# Questions on a nanobody and an H-type lectin domain

The target is the H-type lectin domain-containing protein of Actinobaculum suis: MKQPFKAGELIRAERMNEEFQAVESRADAARDGARFSIGGLSSWANSSITIIRRGNTFTITASFTKGSPINGYNQNVAFINNAQFRPTSTIALPAVSVIAGNPAPYQAGAVIVIEASGNVHCYVEQATSAVYVMGAWLV

The starting nanobody, numbered sequentially along its chain, is: EVQLVESGGGVVQPGGSLRLSCVASRIKSRLLFMAWYRQTPGNQRDWLATISSRGRTFYADSVKGRFTVSRDNAKNTVYLQMNSLRPEDTALYYCRDFMRSYWGQGTLVTVSS

This is the structural model for those sequences.
């Protein structure tokens, strides 16, 4: 954060170096992407959500689990508490679900919904043990 | 490879309605989720609506309340009922297998007086 100039306190080279360093830091973040990681809410706490933002492009890699069967539509499984990593309108991402069973690693379809408010929801077609998504959106 | 054919596009006046259809053929595996998108020139395709094989629906904020997605699994057909159409709804409309990257050719909707 820049501080306001005061009369007689003008060290112009230091201020310019600070501004150049700030510009370089923003350019590095734009190149490498800003990372945001959270767990799920309540019983979904062992879930893992990572969003990388590069300019106006977002990528997400996430796993959702609650230690018990996941079935149907589940609201508010996670909350993106940083507005800079939210979509600008509701999006739906295709996801896969893993049905536990011996010897049935059958995967059924799932949908992850992310609202502009930051609320995250999870829908599965069949009862499952985990849901995985890798997706992207633009703002 | 699955083939998707959209139809039902046309020219309508503002406030009008259209019903789009998407017929799937050459299906080798179950179509679990089907979705509608639209595209204007120079822009990316915008997601509009998704419907699960059991009829659960999801809508983009811009069309919620005006558009309704439905499906007839026996006919492998998905529909988009578009009501209260506006000039900004003018676009090429696509259906897609939401779980896979198959696109149809699109059907053009023009909303103008």
């Amino acid at each position: 954060m820049k501080q306001p100039f005061k009369a007689g306190e003008l060290i112009r080279a230091e201020r310019m170096n600070e501004e150049f360093q700030a510009v370089e830091s923003r350019a590095d973040a734009a190149r490498d992407g800003a990372r945001f990681s959270i767990g799920g809410l309540s019983s979904w706490a062992n879930s893992s959500i990572t969003i990388i933002r590069r300019g106006n492009t977002f990528t997400i890699t996430a796993s959702f689990t609650k230690g018990s069967p996941i079935n149907g539509y589940n609201q508010n499984v996670a909350f993106i508490n940083n507005a800079q990593f939210r979509p600008t309108s509701t999006i739906a991402l295709p996801a896969v679900s893993v049905i536990a069973g011996n010897p049935a690693p059958y995967q059924a379809g799932a949908v992850i919904v992310i609202e502009a408010s930051g609320n995250v929801h999870c829908y599965v077609e069949q009862a499952t043990s985990a849901v995985y998504v890798m997706g992207a959106w633009l703002v | 490879e699955v083939q998707l054919v959209e139809s039902g596009g046309g020219v309508v006046q503002p406030g009008g309605s259209l019903r789009l259809s998407c017929v799937a053929s050459r299906i080798k595996s179950r179509l679990l989720f089907m979705a509608w998108y639209r595209q204007t020139p120079g822009n990316q395709r915008d997601w509009l609506a998704t419907i699960s094989s059991r009829g659960r629906t999801f809508y983009a904020d811009s069309v919620k309340g005006r558009f309704t997605v439905s499906r007839d699994n026996a006919k492998n057909t998905v529909y988009l009922q578009m009501n209260s159409l506006r000039p900004e709804d003018t676009a090429l409309y696509y259906c897609r297998d939401f779980m896979r990257s198959y696109w149809g050719q699109g059907t053009l909707v023009t909303v103008s007086s």

Every structure and outcome here is a computed prediction, plausible but unconfirmed by measurement.

## The CDR2 serines and CDR3

Q: Is S53->D predicted to make this binder stickier to the target?

A: No, far less sticky. In CDR2, S53 hydrogen-bonds to target E125 through both backbone and side chain. The mutant cannot be placed reliably, probably because aspartate brings one negative charge up against another.

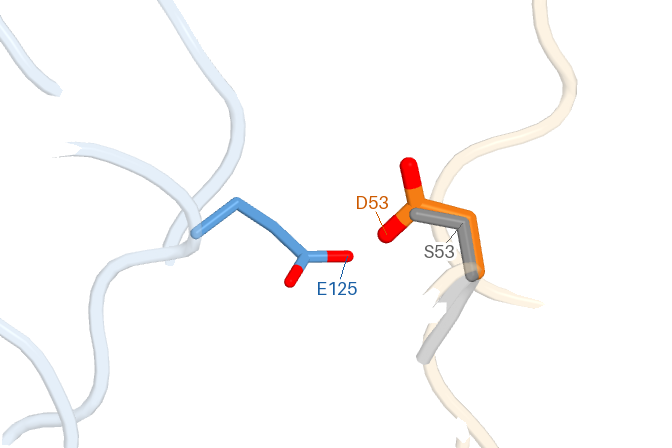
S53->D is overlaid on the earlier pose near target E125, with the old side chain gray, the new one orange and target residues blue. These views use one predicted model apiece and draw its polar contacts as dashes; the text counts only contacts that most of the models share.

Q: Before F98->L goes on the order sheet, is it expected to hurt binding?

A: Yes, predicted binding suffers. In CDR3, F98 rests against a hydrophobic patch formed by target A92, L93, P94 and V111. Leucine leaves the pose uncertain, perhaps because it covers less of that surface.

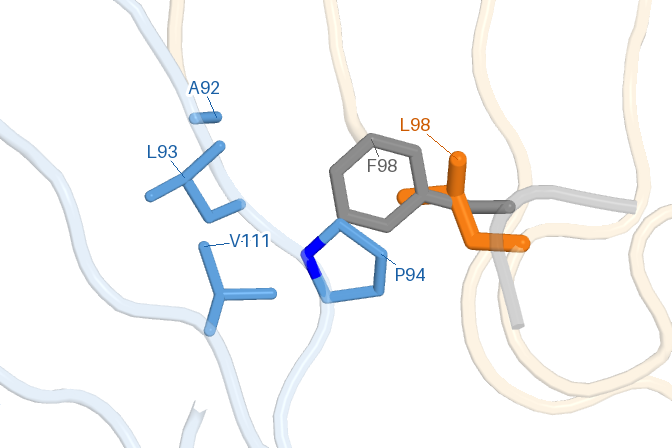
F98->L is shown with target A92, L93, P94 and V111.

Q: Any predicted binding penalty from S52->N?

A: Yes, a large one. In CDR2, S52 lies against target Y123, and with asparagine no dependable arrangement emerges. There may be too little room for an amide.

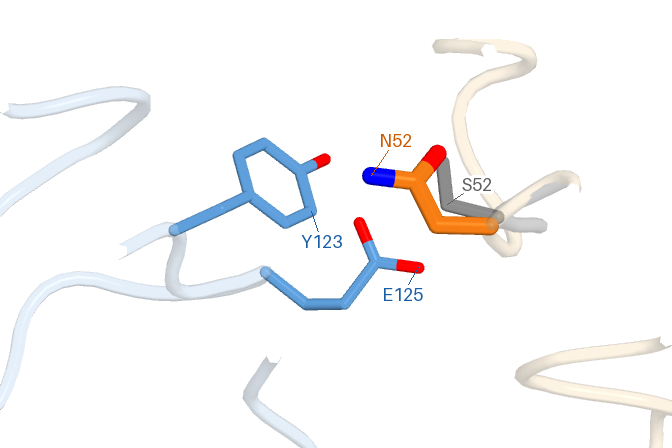
S52->N is overlaid on the earlier pose near target Y123 and E125.

Q: Does M99->L make the modelled binder stickier?

A: No, less sticky. In CDR3, M99 touches target P94, whereas the mutant's placement is unclear. Flexible methionine may follow this surface better than branched leucine.

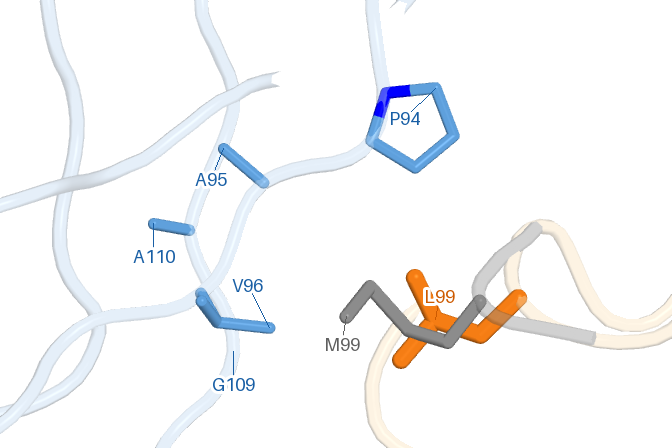
M99->L appears with target P94, A95 and G109.

Q: Should we expect F98->Y to hurt binding?

A: Yes, predicted binding suffers badly, and the pose becomes unreliable. Tyrosine adds only a hydroxyl, which suggests that the target's hydrophobic patch lacks either space or a hydrogen-bond partner for it.

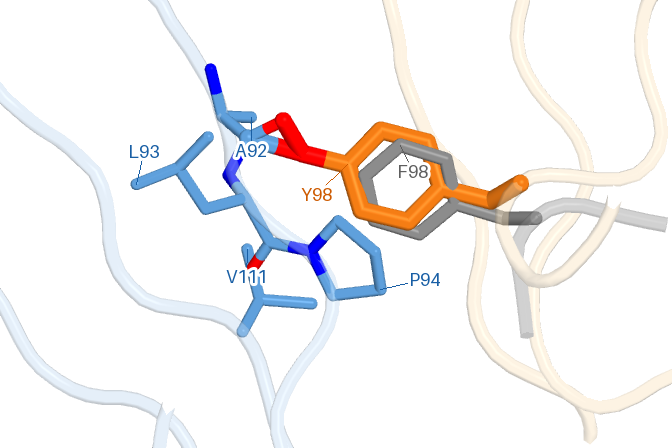
F98->Y is shown with target A92, L93, P94 and V111.

## Around the target's tyrosines and hydrophobic patch

Q: Any computed binding penalty from R56->Y?

A: None; it is a large bonus, and this mutant becomes the running best. Like arginine, the CDR2 tyrosine contacts target Y73 and Y123, but its rigid ring probably fits theirs better. Elsewhere, binder framework residue Q44 loses contact with target L138.

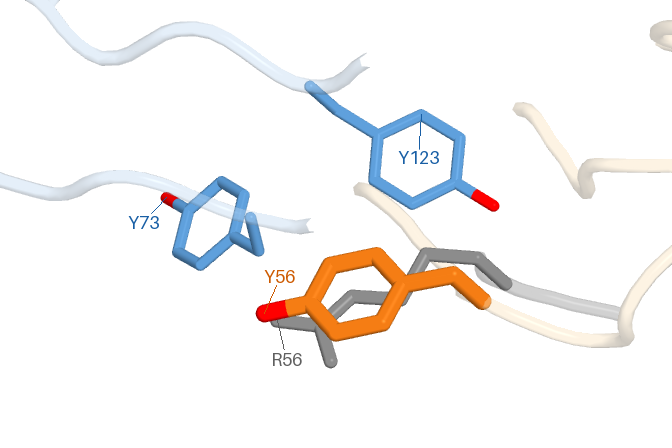
R56->Y appears with target Y73 and Y123.

Q: Is the binder predicted to be stickier with F98->E?

A: No, far less sticky. The ring's hydrophobic contacts give way to an unresolved pose. Burying a charge against nonpolar side chains is the likely cost.

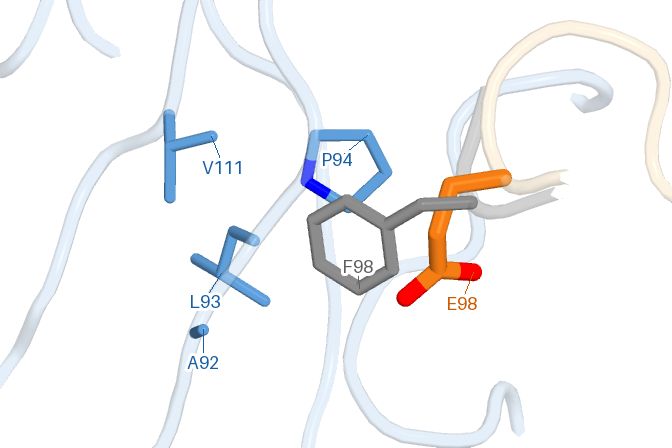
F98->E is overlaid on the earlier pose near target A92, L93, P94 and V111.

Q: Before ordering F33->Y, should we expect weaker binding?

A: Yes, predicted binding drops sharply. In CDR1, F33 sits against target G109, V111 and Y123, among others. The mutant has no trustworthy placement, perhaps because the hydroxyl is awkward to accommodate here.

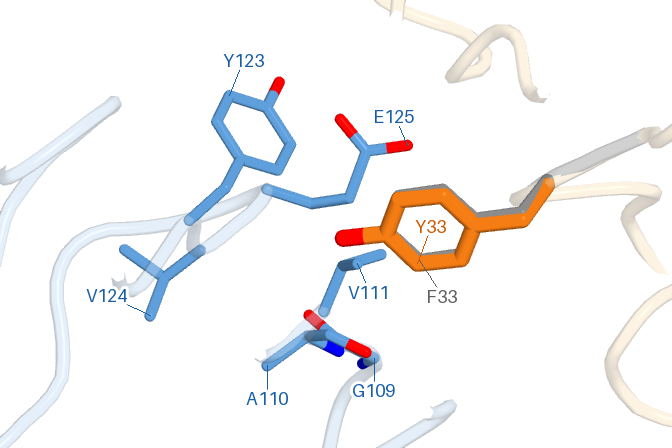
F33->Y is overlaid on the earlier pose near target G109, V111 and Y123.

Q: Any predicted binding penalty from F58->L + S101->G?

A: None; it is a bonus, and both changes join the running best. In CDR2, L58 keeps target Y73 and V111 but gives up V113 and Y123. Position 101, in CDR3, makes no lasting contact either way.

Nearby, binder S52 trades its contacts with target Y123 for a hydrogen bond to target E125, which the backbone of binder R54 now also engages. In the framework, Q44 regains target L138 and W47 loses target I91. CDR2 may be settling differently, but neither change can take the credit alone.

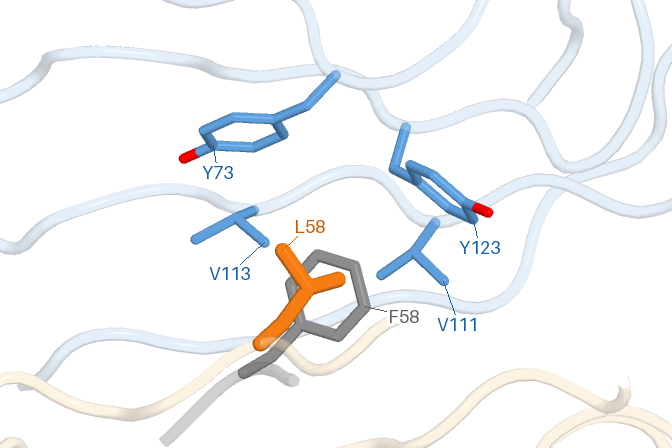
F58->L is shown with target Y73, V111, V113 and Y123.

## Target E125 and the neighbouring surface

Q: Does S52->R make the modelled binder stickier?

A: No, far less sticky. Binder S52 now hydrogen-bonds to target E125, and arginine yields no convincing complex despite its complementary charge. As with asparagine, size seems to be the obstacle.

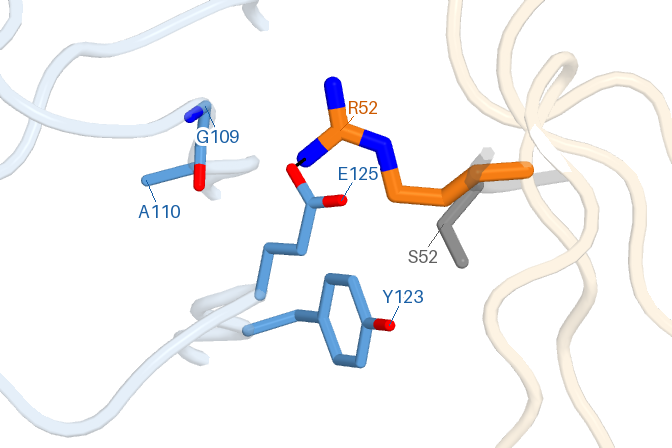
S52->R appears with target G109, A110, Y123 and E125.

Q: Is R54->P expected to hurt binding?

A: Yes, predicted binding suffers greatly, and the pose is uncertain. In CDR2, R54 leans on target E125 and hydrogen-bonds to it, partly through its own backbone. Proline has no backbone NH to donate and may also distort the loop.

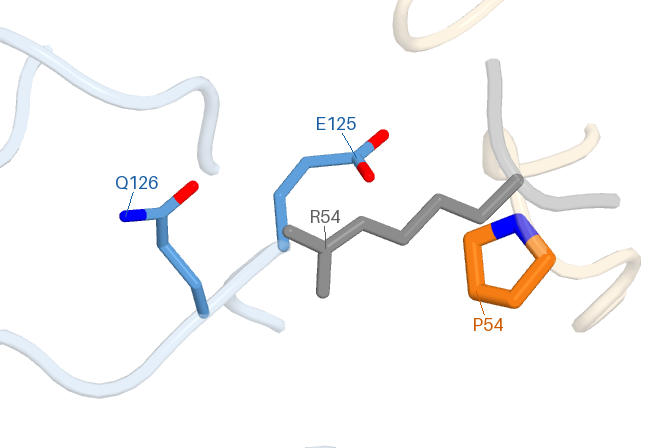
R54->P is shown with target E125 and Q126.

Q: Any computed binding penalty from F33->Y + Y56->H?

A: Yes, a penalty. Binder Y33 keeps its predecessor's contacts, touches target E125 and hydrogen-bonds to the backbone of target G109, while binder R54 gains a salt bridge to target E125. However, binder H56 retains only target Y123, losing Y73. That loss may outweigh the gains, though either change could be responsible.

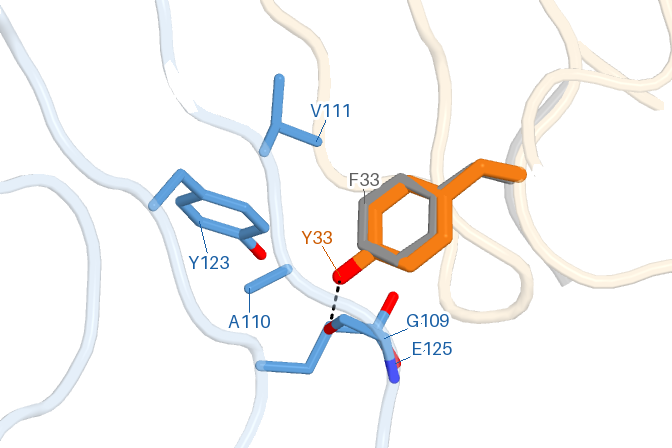
F33->Y appears with target G109, V111, Y123 and E125.

Q: Is R54->G + Y56->H predicted to make the binder stickier?

A: No, less sticky. Glycine keeps its own backbone hydrogen bond to target E125 but lacks arginine's other contacts there. Histidine again loses target Y73, although binder L58 picks up target Y123. Both losses could contribute.

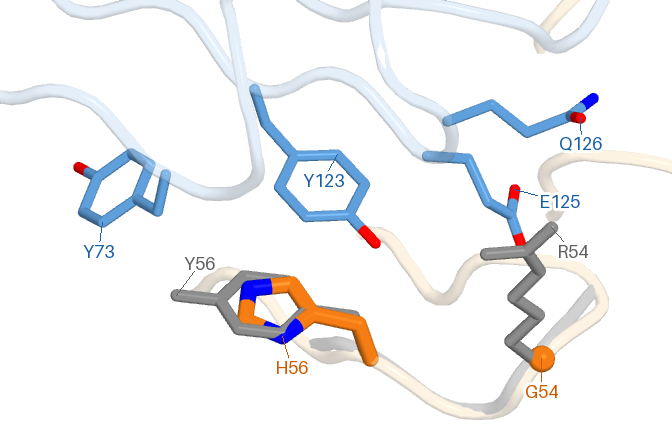
R54->G + Y56->H is shown with target Y73, Y123, E125 and Q126.

Q: Before F98->V goes on the order sheet, should we expect it to hurt?

A: Yes, predicted binding falls steeply, with no reliable pose. Valine is hydrophobic but probably too short to span the target patch that phenylalanine covers.

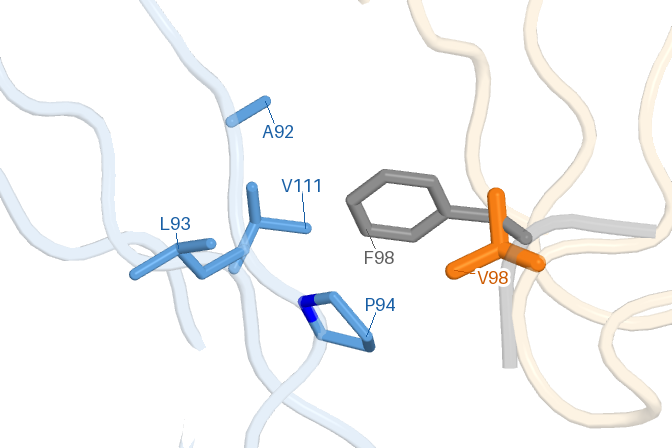
F98->V is overlaid on the earlier pose near target A92, L93, P94 and V111.

Q: Any predicted binding penalty from R54->D + Y56->R?

A: Yes, a large one, and the binder's placement is doubtful. Aspartate may repel target E125, which arginine engages, while the second change removes the favored ring beside target Y73 and Y123. Their effects cannot be separated here.

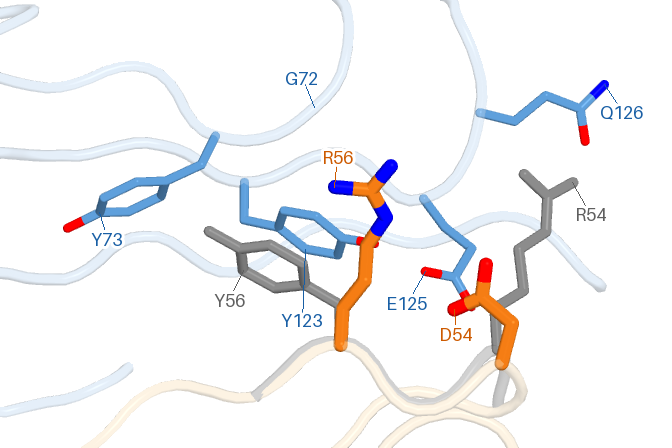
R54->D + Y56->R is overlaid on the earlier pose near target Y73, Y123 and E125.

## The CDR1 edge and the CDR2 loop

Q: Does L32->I + S53->L make the modelled binder stickier?

A: No, about equally sticky, so neither change is kept. In CDR1, position 32 swaps a glancing contact with target Q107 for one with target Y106. Binder L53 loses the side-chain hydrogen bond to target E125 but keeps the backbone one, suggesting that serine's hydroxyl is dispensable.

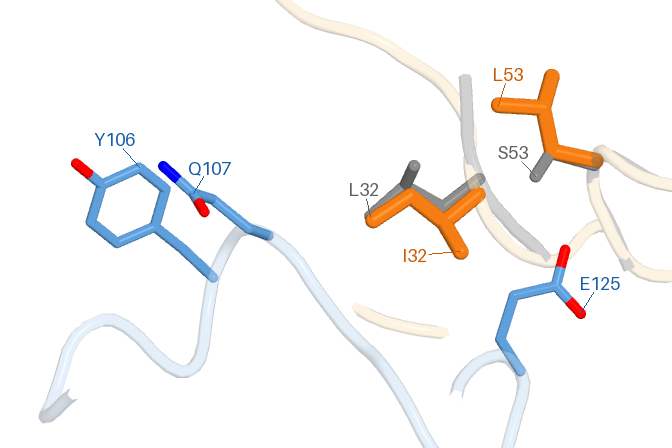
L32->I + S53->L appears with target Y106, Q107 and E125.

Q: Should we expect L32->N to hurt binding?

A: No, it is predicted to help, and this mutant becomes the running best. Leucine only grazes target Q107, and asparagine has no persistent contact. Binder S52 regains target Y123, while binder S53 loses its side-chain bond to target E125. These contacts do not clearly explain the gain.

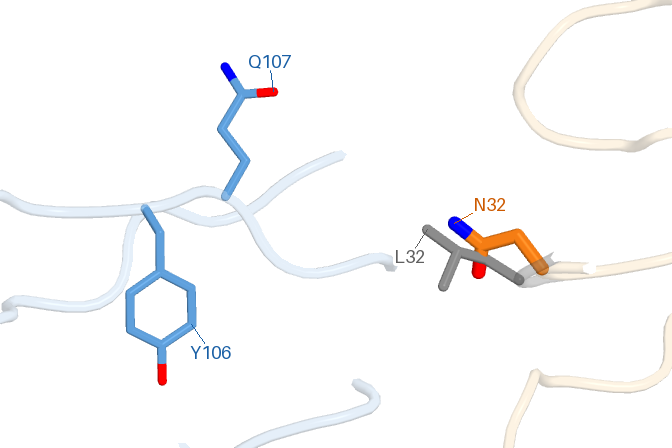
L32->N is shown with target Y106 and Q107.

Q: Any computed binding penalty from R54->K?

A: None, and no bonus either, so arginine stays. Lysine preserves the packing and hydrogen bonds with target E125 but lacks the salt bridge arginine makes in the running best. That bridge apparently adds little.

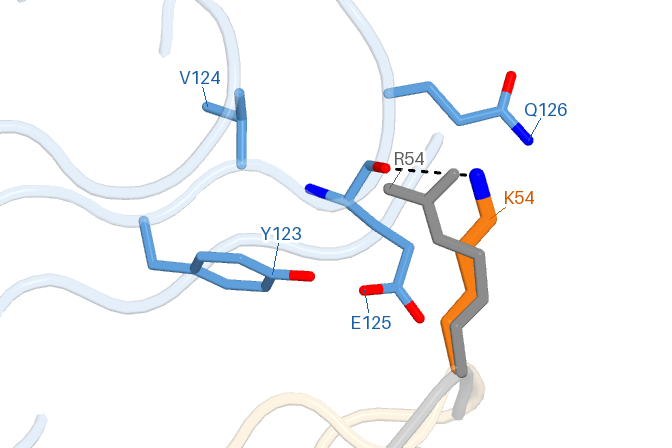
R54->K appears with target Y123, E125 and Q126.

## The whole interface

The best design overall carries L32->N + R56->Y + F58->L + S101->G. It has a confidently modelled interface and is predicted to bind far better than the start.

Its sequence is: EVQLVESGGGVVQPGGSLRLSCVASRIKSRLNFMAWYRQTPGNQRDWLATISSRGYTLYADSVKGRFTVSRDNAKNTVYLQMNSLRPEDTALYYCRDFMRGYWGQGTLVTVSS

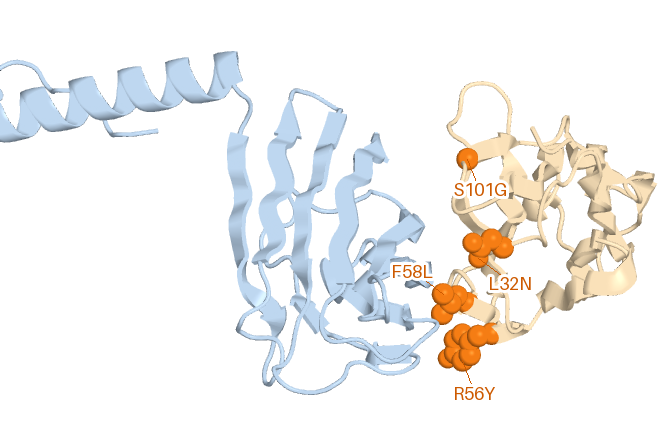
The final complex shows the target in pale blue, the binder in pale orange and the changed side chains as orange spheres.

The predictions favor a binder that covers the target's strands with nonpolar side chains: phenylalanine at 98 against target A92, L93, P94 and V111, methionine at 99 beside it, and phenylalanine at 33. Against target Y73 and Y123, they prefer tyrosine at binder position 56. Binder L58 is favored together with G101, as is asparagine at the peripheral position 32, while framework Q44 and W47 add packing.

Around target E125, the predictions favor backbone hydrogen bonds from binder positions 53 and 54, with a small serine at 52 and arginine or lysine at 54. They argue against acidic residues facing that glutamate, larger side chains at 52, proline at 54, leucine at 99, a hydroxyl on the ring at 33, and smaller or more polar side chains at 98.